A phenylalanine on one strand of the target, an archaeal GTP-binding protein, lay beneath the first helix of a 66-residue minibinder, in a greasy patch bordered by charged side chains. No binder described here was made or assayed, and all structures and binding effects are predictions.

Target sequence: MEKVNGKAVKPLTVPIRYVKPGGMRIYVPKILVTGPYHAGKTTVVHALSTRAVSVQRRGTTTALDFGHLDYKGFHADLFGTIGQERFDPILEQLGGETLGVILVVDSTDPSSFPRAIEMLHKAKVYGLPIVVFANKQDLPGAIPPEKVRELMNLPEDVPVVGTVATKKINIREGVEELLKLIFKGVGGKG

Starting binder: QLSPLEFLMTLLHALVRYGKEAAIEFFDKYKKDLDDEEFDFNAQLMMDAFGDDEEAKEKLEEVINN

At the start, binder Met9, Leu12 and Val16 surrounded that residue, target Phe66, while binder His13 hydrogen-bonded to target Asp77. A script edited the binder, building each mutant on the best design so far, the reference.

The run began with L15M, in helix 1, where the leucine rested on target Val53. The edit was predicted to strengthen binding and became the reference. Methionine kept the same partner, and its more flexible chain may have fitted the valine better.

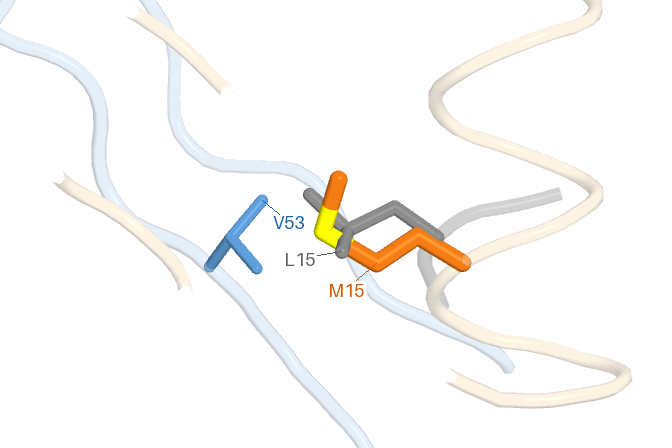
L15M beside target Val53, with the old side chain gray, the new one orange and target residues blue. In every panel, a dashed line is a polar contact in that particular model; a bond that most other predictions lack is treated as absent in the text.

In L12F/Y18L/E25L, binder Leu12 had sat on target Leu64 and Phe66, Tyr18 had grazed target Leu12 and Arg51, and Glu25 had no lasting partner. Think of this mutant as a large predicted downgrade. It could not be placed reliably on the target. A ring at position 12 may have crowded the patch, though any of the edits could have been responsible.

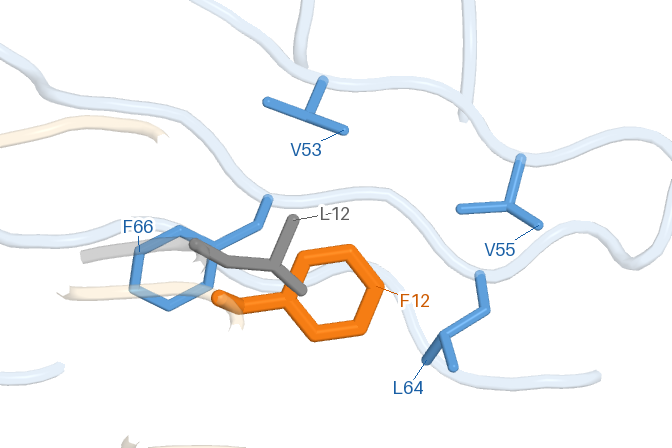
L12F with target Val53, Val55, Leu64 and Phe66.

L12I/E25Q/A49Q revisited that leucine and glutamate, and replaced the helix 3 alanine lying against target Val53. The modelled hold was far looser, again without a trustworthy pose. Isoleucine branches closer to the backbone than leucine, and glutamine is polar company for a valine, but neither was tried alone.

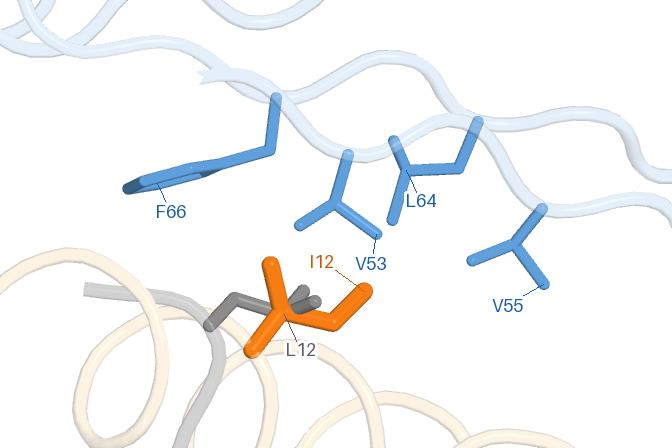
L12I with target Val53, Val55, Leu64 and Phe66.

E6Y/A49F put aromatic rings in place of a helix 1 glutamate with no steady contact and the same alanine on target Val53. The pair strengthened predicted binding and was carried forward. Binder Phe49 lay against target Arg51 and Val53 and made a backbone hydrogen bond to the arginine, while Tyr6 only brushed target Glu97. As the binder shifted, its Met9 reached target Phe79 and its Leu12 reached Val53 and Val55, while its Met15 and Val16 left Val53. The contacts suggested Phe49 as the larger contributor, without isolating it.

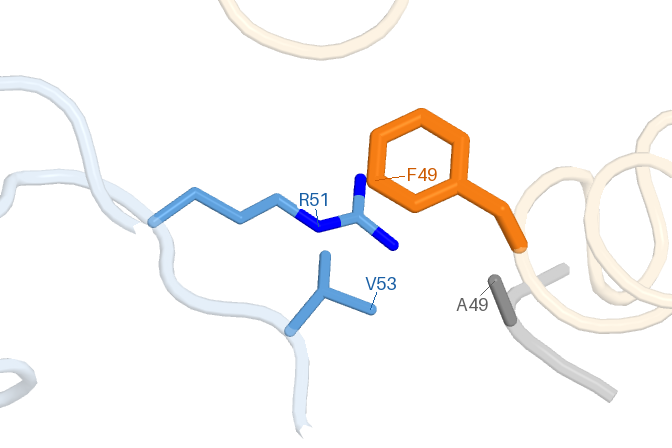
A49F with target Arg51 and Val53.

D33W/E38T changed a helix 2 aspartate that had no regular partner and a helix 3 glutamate salt-bridged to target Arg57. This was a computed downgrade. Neither new side chain engaged the target, and in the shifted pose binder Glu37 also lost its bridge to Arg57. Leaving that arginine without both acids was a plausible cost.

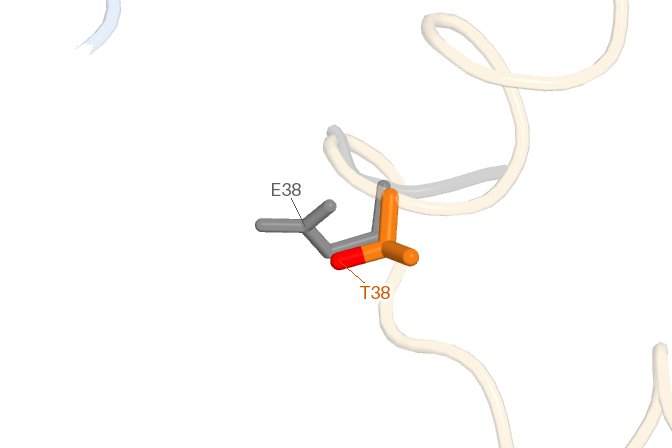
E38T, with the old binder laid onto the new pose and no target residue near enough to draw.

L12F/R17K/F41Y altered three contact residues: Leu12 on target Val53, Val55 and Phe66, Arg17 on target His68 and His75, and Phe41 on target Val55 and Arg57. The predicted grip was much looser, and no convincing complex emerged. Every mutant replacing binder Leu12 had now fared this way, hinting at a strict shape requirement, although other edits were always present.

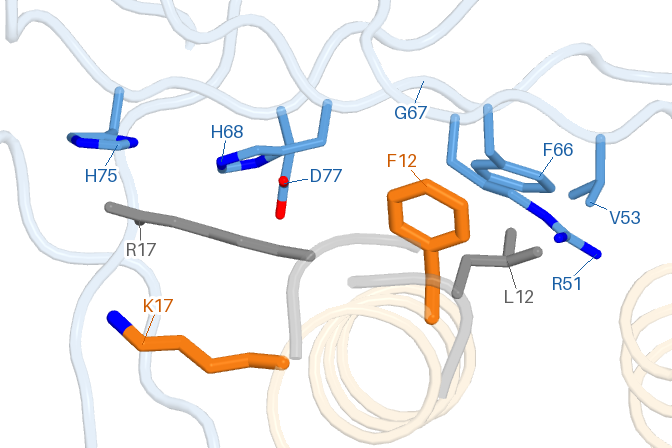
L12F and R17K with target residues including Val53, Phe66, His68 and His75.

T10D/A14F/K20A involved two positions in helix 1 and one in helix 2, none in steady contact with the target. Together they were predicted to strengthen binding, and the mutant became the reference. Binder Asp10 formed a salt bridge with target Arg25, while Phe14 and Ala20 found no consistent partner. The pose moved, parting binder Leu5 from target Leu94 and binder Leu12 from Val53. The new charge pair may have helped, but the credit belonged to the set.

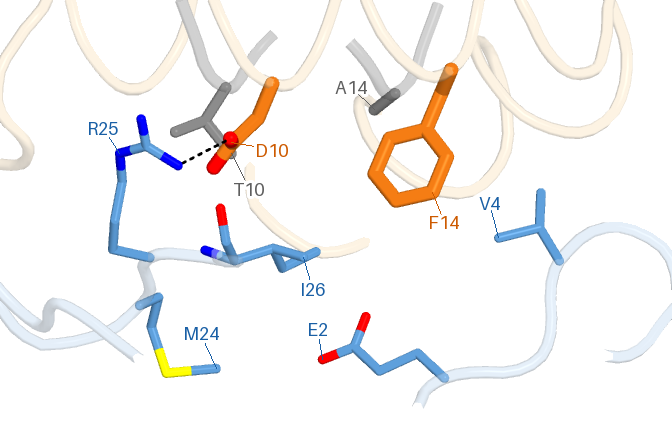
T10D and A14F with target Glu2, Val4, Met24, Arg25 and Ile26.

L45A trimmed the helix 3 leucine that covered target Val55. On its own it amounted to a severe predicted downgrade, leaving no dependable pose. Alanine was probably too short to cover the valine, and may also have supported the binder's helices less well.

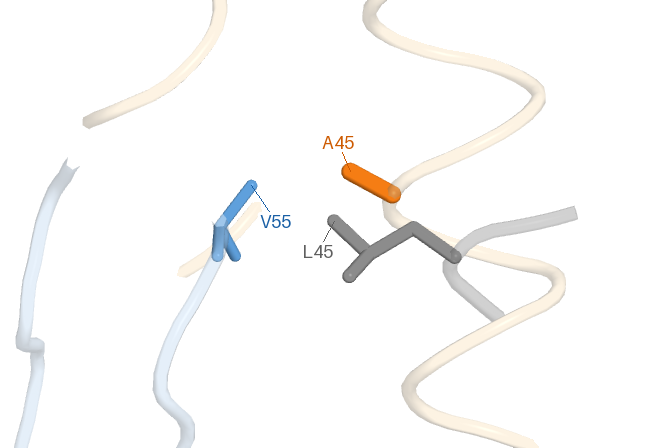
L45A beside target Val55.

Y6F/R17K/L45M changed that leucine again, along with Tyr6, then without a steady contact, and Arg17, which lay against target His68 and His75 and hydrogen-bonded to His68. The modelled hold was looser. Binder Met45 still covered Val55, Phe6 met target Glu97, and Lys17 hydrogen-bonded to His75 instead. The shifted helix 1 even added hydrophobic contacts with target Val55, Ile90 and Leu94, so the contacts gave no clear explanation.

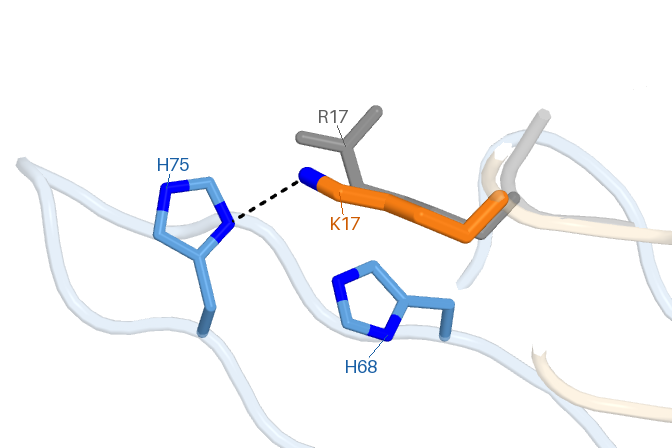
R17K with target His68 and His75.

M9R put a charge where the helix 1 methionine leaned on target Lys30 and Phe79. It weakened predicted binding. The arginine kept both neighbors and gained a salt bridge to target Glu97, but its positive charge sat close to Lys30. That repulsion may have outweighed the bridge.

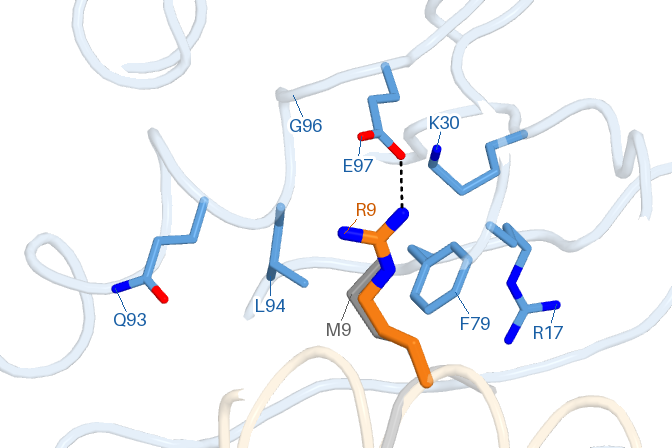
M9R among target residues including Lys30, Phe79 and Glu97.

E38L removed the glutamate bridging to target Arg57. In the calculations it was a roughly neutral edit, and the reference stayed. The leucine packed against the arginine, and a shift brought binder Leu8 onto target Val55. Nonpolar contact apparently made up for the charge pair, something the threonine tried earlier had not supplied.

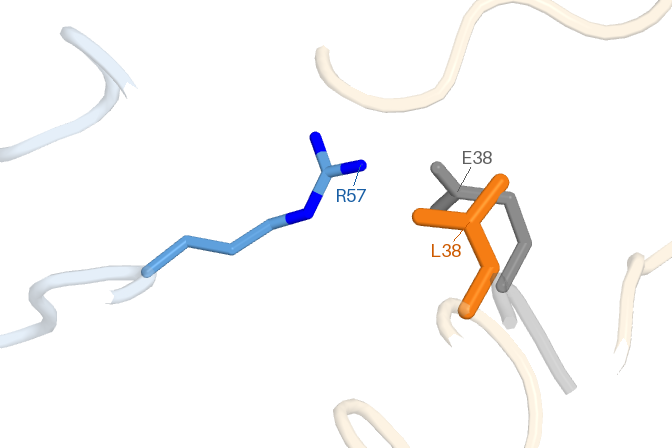
E38L beside target Arg57.

A23G took the methyl group from a helix 2 alanine with no steady target contact. The predicted hold was tighter, and this became the reference. Glycine made no lasting contact either, but binder Tyr6 now met target Tyr18, Phe14 met target Ile16, and Lys29 hydrogen-bonded to target Thr13. The effect was presumably indirect, perhaps a small repacking that suited the target's N-terminal loop.

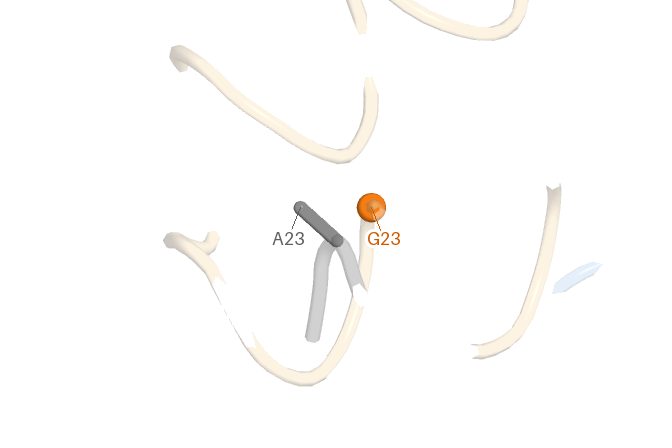
A23G, with no target residue near enough to draw.

F14N/V16F/G23A restored that alanine and replaced both Phe14, by now spread along target Pro11 through Val14 and against Ile16, and Val16, which sat on target Arg51 and Phe66. The combination greatly weakened computed binding. Binder Phe16 added target Ala52 and Val53 to its contacts, but Asn14 merely skimmed target Val19, and binder Leu2, Tyr6 and Phe7 all left target Tyr18 as the pose moved. Losing the loop was the likely cost, though no single edit could be blamed.

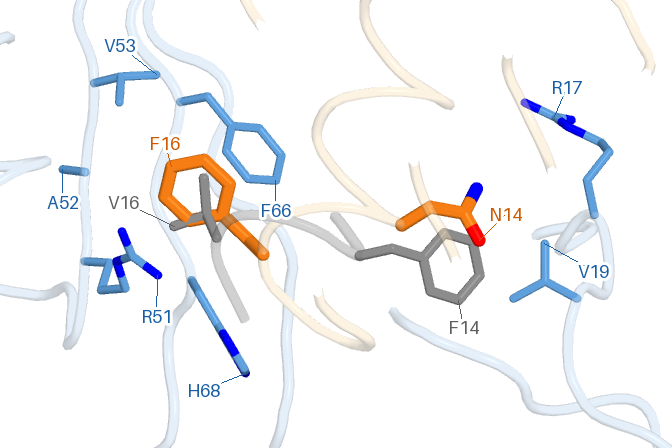
V16F and F14N with target Arg17, Val19, Arg51, Ala52, Val53, Phe66 and His68.

A22S added a hydroxyl to a helix 2 alanine that lightly touched target Pro11 and Thr13. This was a large downgrade in predicted binding. Serine held no steady contact, binder Tyr6 left target Tyr18, and binder Asp10 lost hydrogen bonds to the backbone of target Ile16 and Arg17. A polar group here seemed to unsettle the loop well beyond its immediate neighbors.

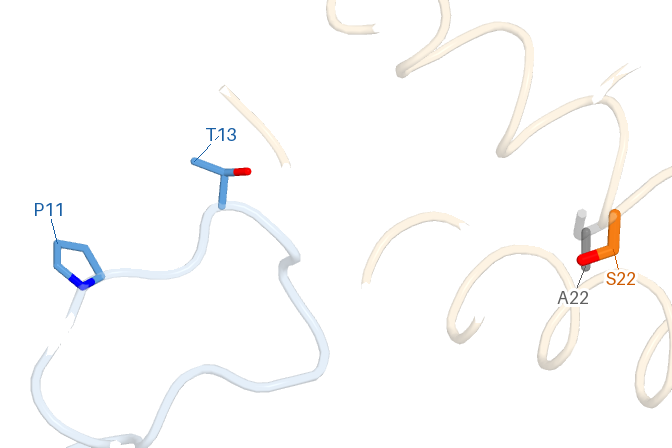
A22S with target Pro11 and Thr13.

Y18H replaced the helix 1 tyrosine resting on target Pro11. The expected hold was looser, so the tyrosine stayed. Histidine lost that contact, although binder Phe41 gained one with target Val55. Prolines pack well against aromatic faces, and the smaller, more polar ring probably served less well.

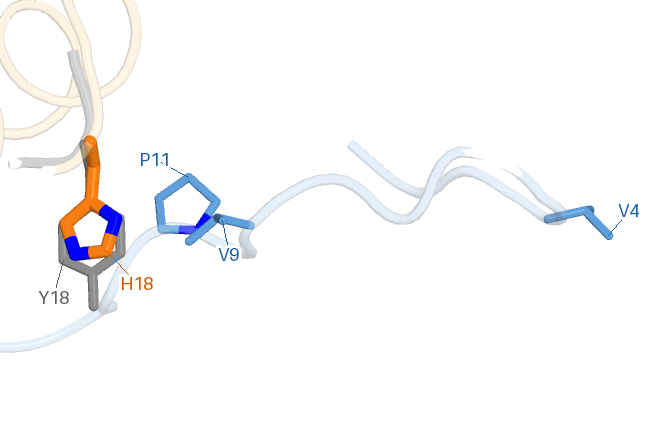
Y18H with target Val4, Val9 and Pro11.

The best design overall was the A23G mutant, carrying E6Y/T10D/A14F/L15M/K20A/A23G/A49F. It was predicted to bind far better than the start, with a confidently modelled interface.

Final binder: QLSPLYFLMDLLHFMVRYGAEAGIEFFDKYKKDLDDEEFDFNAQLMMDFFGDDEEAKEKLEEVINN

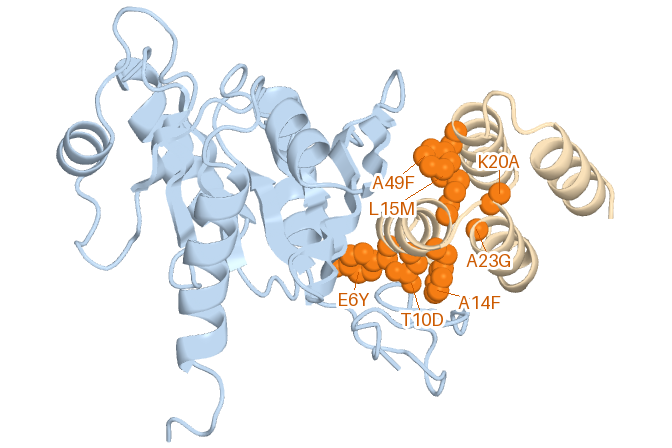
The final complex, with the target pale blue, the binder pale orange and side chains that differ from the start as orange spheres.

Across the target's strands, the predictions favored hydrophobic cover: binder Leu12 and Val16 on Phe66, Leu45 on Val55, and Phe49 on Arg51 and Val53. Around these, the best design kept an uncharged Met9 beside target Lys30, His13 bonded to target Asp77, and Arg17 against target His68 and His75. Target Arg57 accepted either an acid or a leucine at binder position 38.

Along the target's N-terminal loop, the models favored aromatic rings at binder positions 14 and 18, with Asp10 bonding to the loop's backbone and target Arg17, and with alanine at 22 and glycine at 23. They argued against shortening binder Leu45, putting a positive charge at 9 or a hydroxyl at 22, and swapping Tyr18 for histidine. Less certainly, since those edits never came alone, they also discouraged replacing binder Leu12 or Phe14.